The target was a phage tail protein, or possibly one domain of it, with the sequence: MASLKDLIRKAQDIRHQDDVEIPEWVPGARFRVTGLPSGDWEAYQNSLTKMTRKDSADSIEMSVKSRKAEIVAKALRDQETGELVFPDLREGIAILSKRSAGIVGGLFDLCRHLSDDNKDFTVRVQEAEAGFGDGQS

The starting binder was a nanobody (VHH) with the sequence: QVQLVESGGGLVQPRGSLRLSCAASGFTVEDYWVSWYRQAPGKEREMVSTILSGGIIFNYSDSVKGRFTISRDNAKNTVYLHMNSLKPEDTAVYYCNARSGYLSPWGQGTQVTVSS

In silico complex, binder last:
């Protein structure tokens, strides 16, 4: 009989989105974006809380962009091969940090969505509509 | 006031094309996830395609992949769904909706009818 530990180890609770296109980067290319496990998100949050108070607003903004780039570099894959687009994390951060904040931010938001949501978007829409449409206070 | 208004539907022959429009007021579409949904009679509403910041797009259904293209015109604050090679099974009311925490209110939608 499998233990609860063994069942948890085998759980498939990390989601992904296929058929992601980023036309301003590579028209026609198909990407996969994956969610990331809790450890990566804890590391991300820890890196934000360690910023010093003497940092300027511009320095903080650049550090946050670099931290978002790290999350994206870990999440962005070539759909055909399943491999990371940026297998060297340091290089991926450097490349992504020079790209549009809108595109990197959008990929970060998709990664966060895939990490936090346990249901597809259609199910969440129905749940949200039920909550609003019920007249619940 | 946040509002999304769908238009551009109509009656079309199989293999035909249509361009649906989703005009937004009260917010900037570039800053939100904007999705097209469709609902056929007797079926649940399903997501078709999504566009988000930076022009990142994805399609939810293999049945529309390669035939439908979502796009955005930031100057007109409008999102489009370009539908090509239409089939009778694409017949539905099409809606657009935006997400930034909560979905915007559903509009009336726009009817697409593909006759045989």
């Amino acid at each position: 009989m499998a233990s609860l530990k063994d069942l948890i180890r085998k759980a498939q609770d990390i989601r992904h989105q296929d058929d992601v296109e980023i036309p301003e980067w590579v028209p026609g290319a198909r990407f996969r974006v994956t969610g990331l496990p809790s450890g990566d998100w804890e590391a991300y949050q820890n890196s934000l809380t360690k910023m010093t108070r003497k940092d300027s607003a511009d320095s903080i903004e650049m550090s946050v962009k670099s931290r978002k780039a790290e999350i994206v570099a870990k999440a962005l894959r070539d759909q055909e091969t399943g491999e990371l687009v940026f297998p060297d994390l340091r290089e991926g951060i450097a490349i992504l940090s020079k790209r549009s904040a809108g595109i990197v931010g959008g990929l970060f938001d998709l990664c966060r969505h895939l990490s936090d949501d346990n249901k597809d978007f259609t199910v969440r829409v129905q749940e949200a509509e039920a909550g609003f449409g019920d007249g619940q206070s | 006031q946040v509002q999304l208004v769908e238009s551009g539907g109509g009656l079309v022959q199989p293999r035909g094309s249509l361009r649906l429009s989703c005009a937004a007021s009260g917010f900037t579409v570039e800053d939100y996830w904007v999705s097209w949904y469709r609902q056929a009679p007797g079926k649940e509403r399903e997501m078709v395609s999504t566009i988000l910041s930076g022009g990142i797009i994805f399609n939810y259904s293999d049945s529309v992949k390669g035939r439908f293209t979502i796009s955005r015109d930031n100057a007109k604050n409008t999102v489009y769904l370009h539908m090509n090679s239409l089939k009778p099974e694409d017949t539905a009311v099409y809606y657009c909706n935006a997400r930034s925490g909560y979905l915007s209110p559903w509009g009336q939608g726009t009817q697409v009818t593909v006759s045989s």

Residues are numbered sequentially along each chain, without an antibody numbering scheme. Every structure and every effect on binding described here came from computational prediction, and none was measured.

The site centered on a helical stretch of the target that presented G102, I103, G106, L107, D109, L110 and H113, flanked by a loop running from Q17 to P23. In the starting model, the binder's CDR1 residue W33 lay against target D109, L110 and H113. From CDR2, L52 covered target G106, I56 met I103, G106 and L107, and F58 reached Q17, V20 and L110, while the backbone of I57 hydrogen-bonded to that of target E21. Framework K65 formed a salt bridge with target D19. Farther along the target, the binder's CDR3 residue R99 paired with D117, and other CDR3 and framework side chains touched F121 and V125. Each mutant carried one substitution and was compared with the current lead, initially the starting nanobody.

The substitution L52S, in CDR2, was computed to be strongly unfavorable. The leucine had rested on target G106, whereas the serine mutant could not be placed on the target with confidence. A glycine in a helix leaves an exposed patch of backbone that a partner's nonpolar side chain can cover. Serine was probably too short and polar to do so, although the uncertain model could not confirm this.

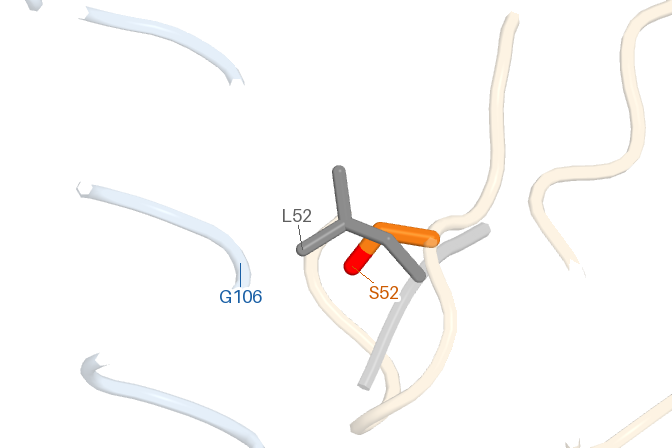
The L52S substitution beside target G106, with the old side chain in gray, the new one in orange and target residues in blue. In every panel, a dashed line is a polar contact in that particular model; the text follows the consensus of the predictions, so the two can differ.

With G55E, also in CDR2, predicted affinity decreased sharply. The glycine had only grazed target E21 and P23. The glutamate came close to target E24, and the binder settled in a different pose. Repulsion between the carboxylates was a plausible cause, since this target loop was already acidic, but the loss of glycine's backbone freedom may also have contributed.

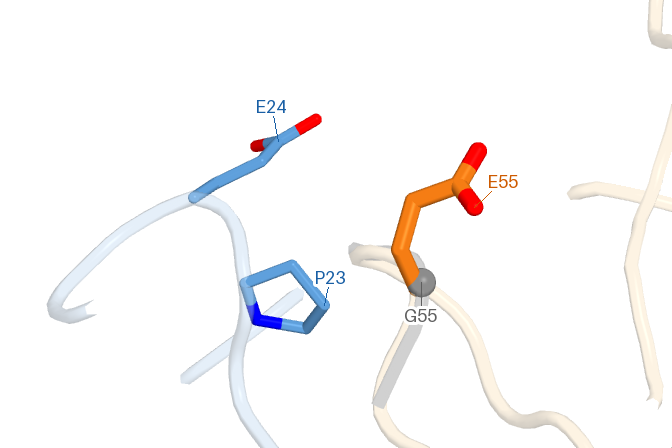
G55E near target P23 and E24, with the earlier binder superposed on the new pose.

The CDR1 substitution W33M lowered predicted affinity. Methionine reached the same target residues as tryptophan, D109, L110 and H113, but the pose moved. The identity of the neighbors therefore did not explain the loss. A broad, rigid indole ring may have supported this face of the helix better than a narrow, flexible chain could.

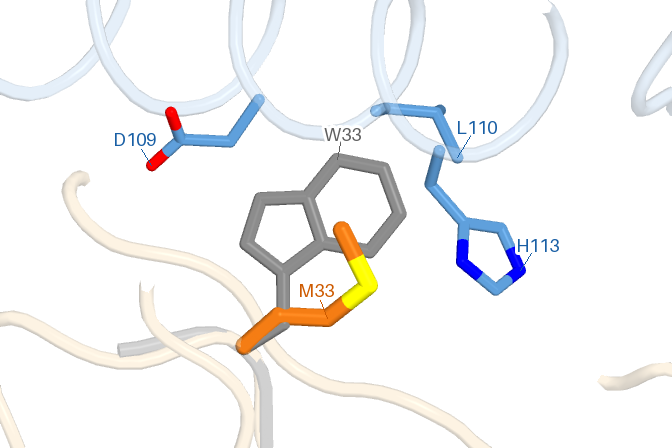
W33M with target D109, L110 and H113, the earlier binder being overlaid on the new pose.

The substitution L52I was computed to be favorable, and this mutant became the current lead. Isoleucine covered target G106 as leucine had, and elsewhere the binder's N59 gained a hydrogen bond to target E21. Isoleucine branches nearer the backbone and suits extended strands, so it may have adjusted the seating of CDR2 against the target loop. Together with the serine mutant, this suggested that position 52 needed nonpolar bulk and was sensitive to its shape.

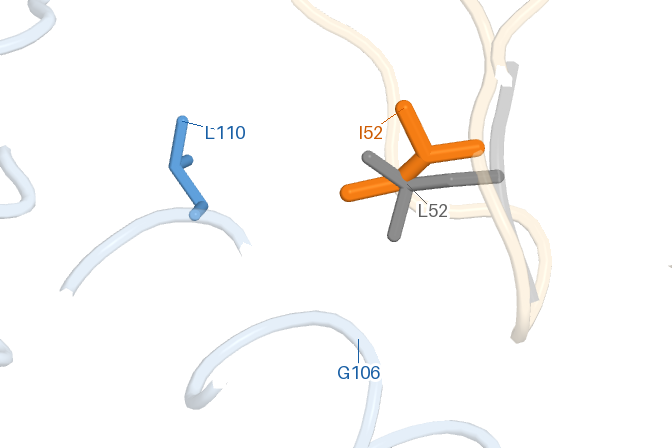
L52I alongside target G106 and L110.

For G54T, in CDR2 of the new lead, the decrease in predicted affinity was large. The glycine had made only glancing contact with target G102 and I103, and with threonine no reliable pose emerged. A light contact need not mean that there is room to spare. The branched side chain may have crowded the start of the helix, or disfavored a turn conformation readily available to glycine.

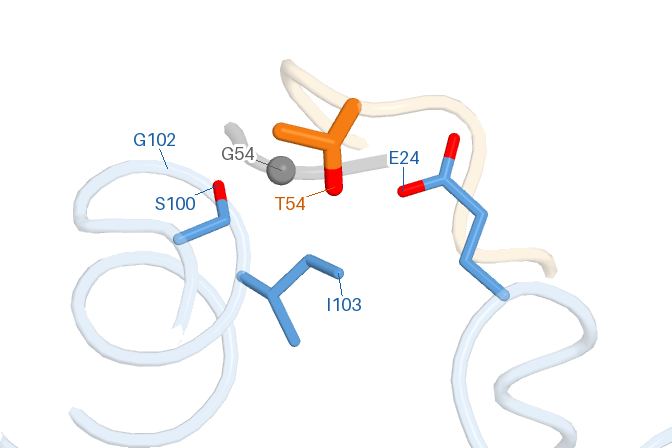
G54T with target E24, S100, G102 and I103.

At the neighboring CDR2 position, S53R increased predicted affinity and was carried forward with I52. The serine had lain at the edge of contact with target G102, G106 and D109. The arginine's one notable new relationship was its proximity to target K68, a like charge, which did not account for the gain. A long side chain might have covered more of the flat helix surface, but this model did not establish that.

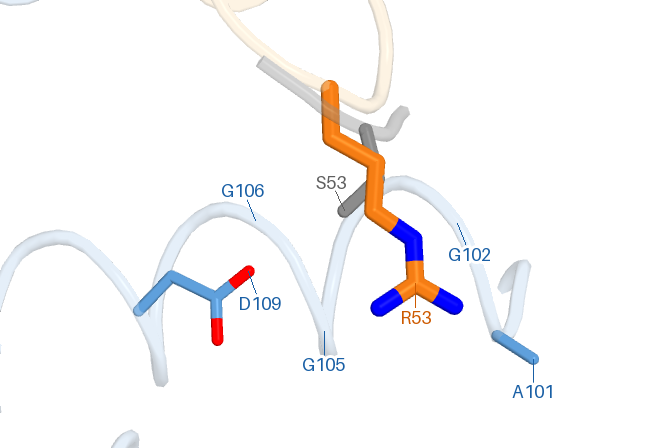
S53R beside target A101, G102, G105, G106 and D109.

The CDR2 substitution F58L was computed to be favorable, and joined I52 and R53 in the current lead. Leucine kept the phenylalanine's contacts with target Q17, V20 and L110. Around it, the binder's R53 now lay against target G102 and N59 gained a hydrogen bond to the backbone of target D19, while R99 lost its contact with target F121. The smaller side chain may have fitted better between the target's loop and helix, letting the adjacent CDR2 backbone draw closer.

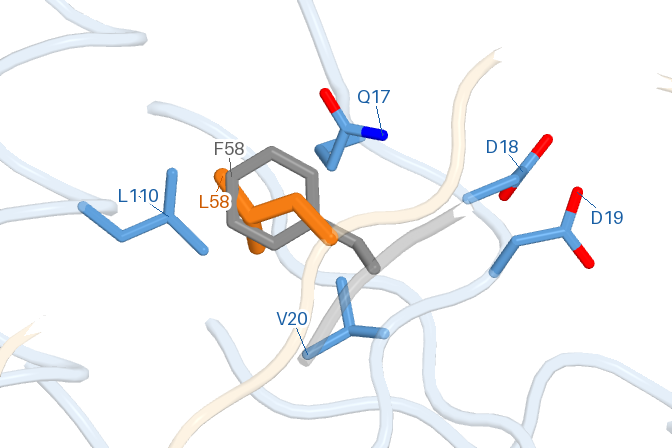
F58L among target Q17, D18, D19, V20 and L110.

In CDR3, L103N left predicted affinity essentially unchanged, and the lead was retained. By this stage the leucine only brushed target Q126. The asparagine had no persistent partner, and the pose shifted. That a nonpolar side chain could be exchanged for a polar one without evident cost suggested that this position contributed little.

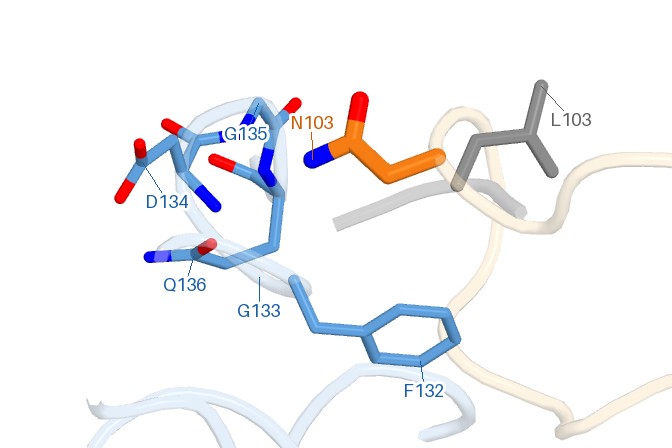
L103N with target residues F132 to Q136, the earlier binder being superposed on the new pose.

The adjacent substitution S104L was computed to be neutral and was not kept. The serine had likewise just reached target Q126, whereas the leucine made no lasting contact in a shifted pose. Added hydrophobic surface generally helps only when it is buried against a partner, and this leucine apparently found none.

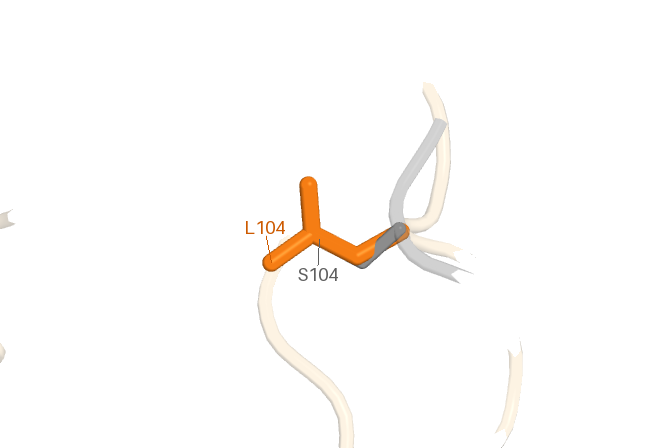
S104L with the earlier binder overlaid on the new pose and no target residue near enough to be drawn.

With R99Q, also in CDR3, predicted affinity stayed about level, so arginine remained. Although R99 had formed a salt bridge with target D117 in the starting model, it had no consistent target contact in the current lead, and neither did the glutamine. The charge thus appeared dispensable by this point, a reminder that a contact seen in an early model may not survive later substitutions.

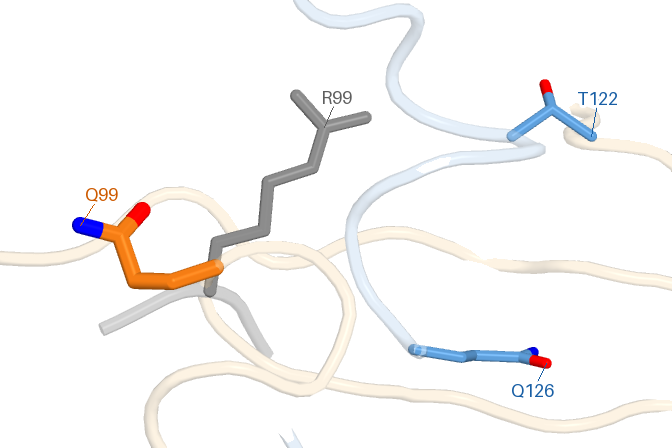
R99Q with target T122 and Q126.

The substitution S104N made no appreciable difference to predicted affinity and was set aside. In place of the serine's marginal contact with target Q126, asparagine formed a hydrogen bond to the backbone of target G133. That residue lay near the end of the target chain, where flexibility and competition from water could have offset the bond's value. As with leucine at this position, the side chain seemed to matter little.

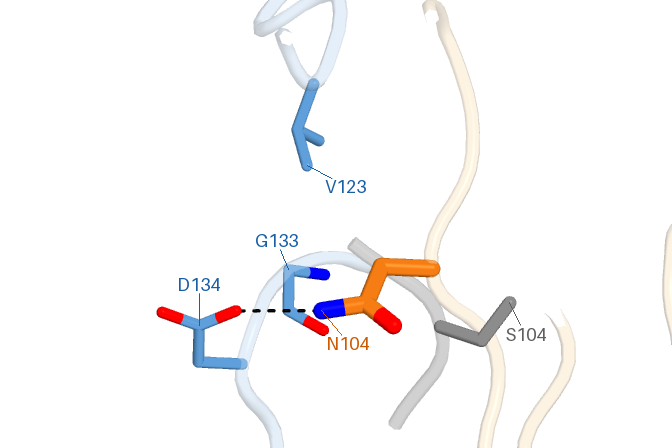
S104N near target V123, G133 and D134, with the earlier binder superposed on the new pose.

In CDR2, R53K was computed to be about neutral, and the lead kept its arginine. The arginine lay across target G102, G105 and G106, and lysine retained the contacts with G102 and G106. Elsewhere, the binder's R99 and W106 regained contacts with target F121 and V125, respectively, though R99 also approached the like charge of target R124. Since both basic residues served where serine had done less well, a long chain lying over the glycines, perhaps aided by its charge, seemed to matter more than the guanidinium group itself.

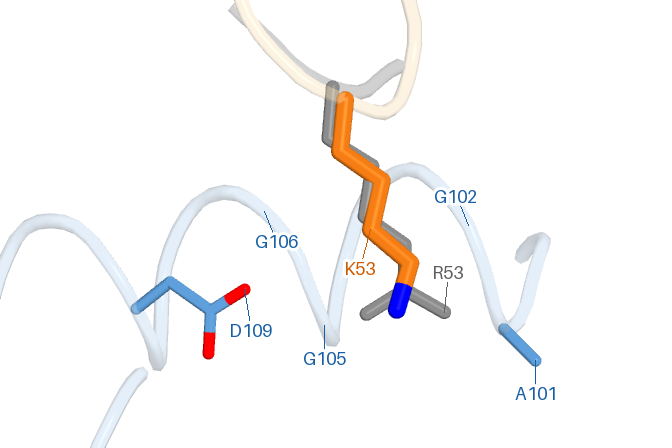
R53K beside target A101, G102, G105, G106 and D109.

Predicted affinity was little affected by the CDR3 substitution S100L, which was not adopted. The serine had no regular contact with the target, and the leucine only skimmed target F132 as the pose moved. So slight an encounter, even between nonpolar groups, probably buried too little surface to help.

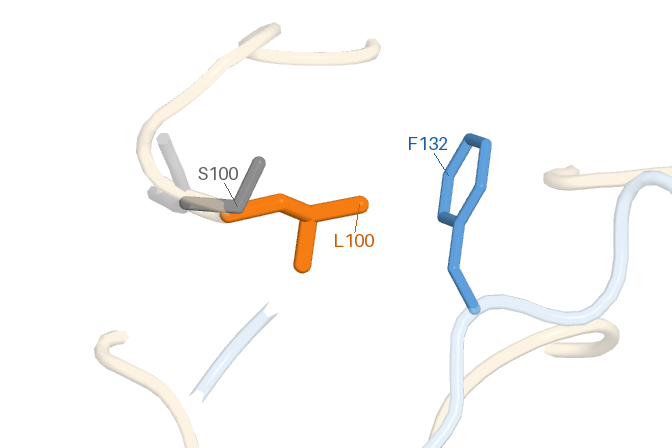
S100L near target F132, with the earlier binder overlaid on the new pose.

For N97L, at the base of CDR3, the computed effect was negligible and the lead stood. Neither asparagine nor leucine engaged the target in any sustained way. The change in polarity presumably fell outside the working interface.

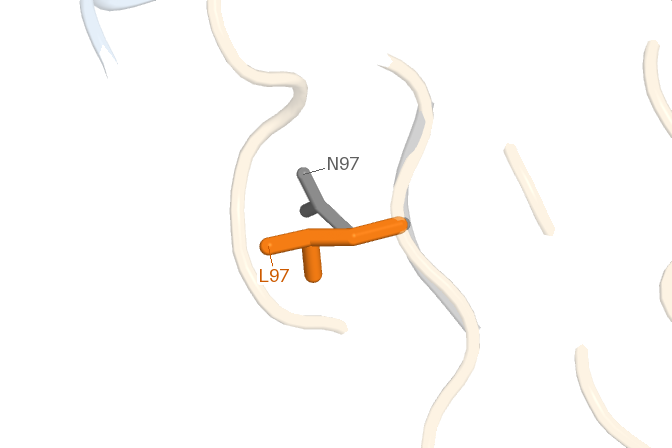
N97L with the earlier binder superposed on the new pose and no target residue within drawing range.

The CDR2 substitution G54S was computed to be strongly unfavorable and was discarded. Serine pressed against target G102 and I103, which glycine had only lightly touched. The pose shifted, the binder's R53 lost its contact with target G102, and framework Y60 gained one with target Q17. Closer contact at position 54 thus appeared to disturb its neighbor. Because serine and threonine both incurred large predicted losses, the likely requirement was glycine itself, for its small size or its backbone flexibility.

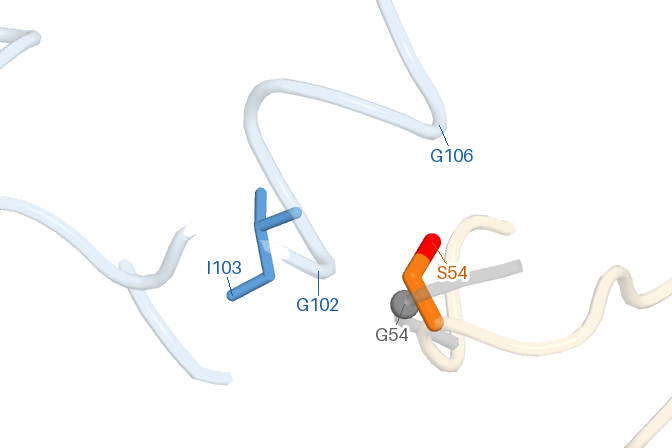
G54S with target G102, I103 and G106.

The best design overall combined L52I, S53R and F58L. Its modelled interface was confident, and its predicted affinity was far above that of the starting nanobody. Its sequence was: QVQLVESGGGLVQPRGSLRLSCAASGFTVEDYWVSWYRQAPGKEREMVSTIIRGGIILNYSDSVKGRFTISRDNAKNTVYLHMNSLKPEDTAVYYCNARSGYLSPWGQGTQVTVSS

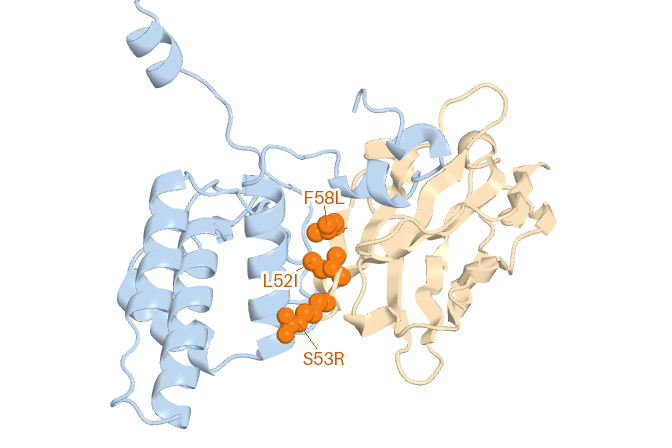
The whole final complex, with the target in pale blue, the binder in pale orange and the side chains that differ from the start as orange spheres.

The predictions favored a binder that gripped the target's helix and the adjoining loop mainly through CDR2, supported by W33. They preferred tryptophan to methionine against target D109, L110 and H113, isoleucine at 52 over target G106, a long basic side chain at 53 along the helix glycines, and leucine over phenylalanine at 58. The best model also relied on I56 against target I103, G106 and L107, on hydrogen bonds from I57 and N59 to target E21 and D19, and on the salt bridge from K65 to target D19, although none of these binder positions was varied.

The changes to avoid, by the same predictions, were a small polar residue at 52, replacement of the glycine at 54 even by serine, and an acidic side chain at 55 near target E24. The CDR3 substitutions tried offered no computed gain, leaving close shape matching around the glycine-rich helix as the feature this target most clearly rewarded in the models.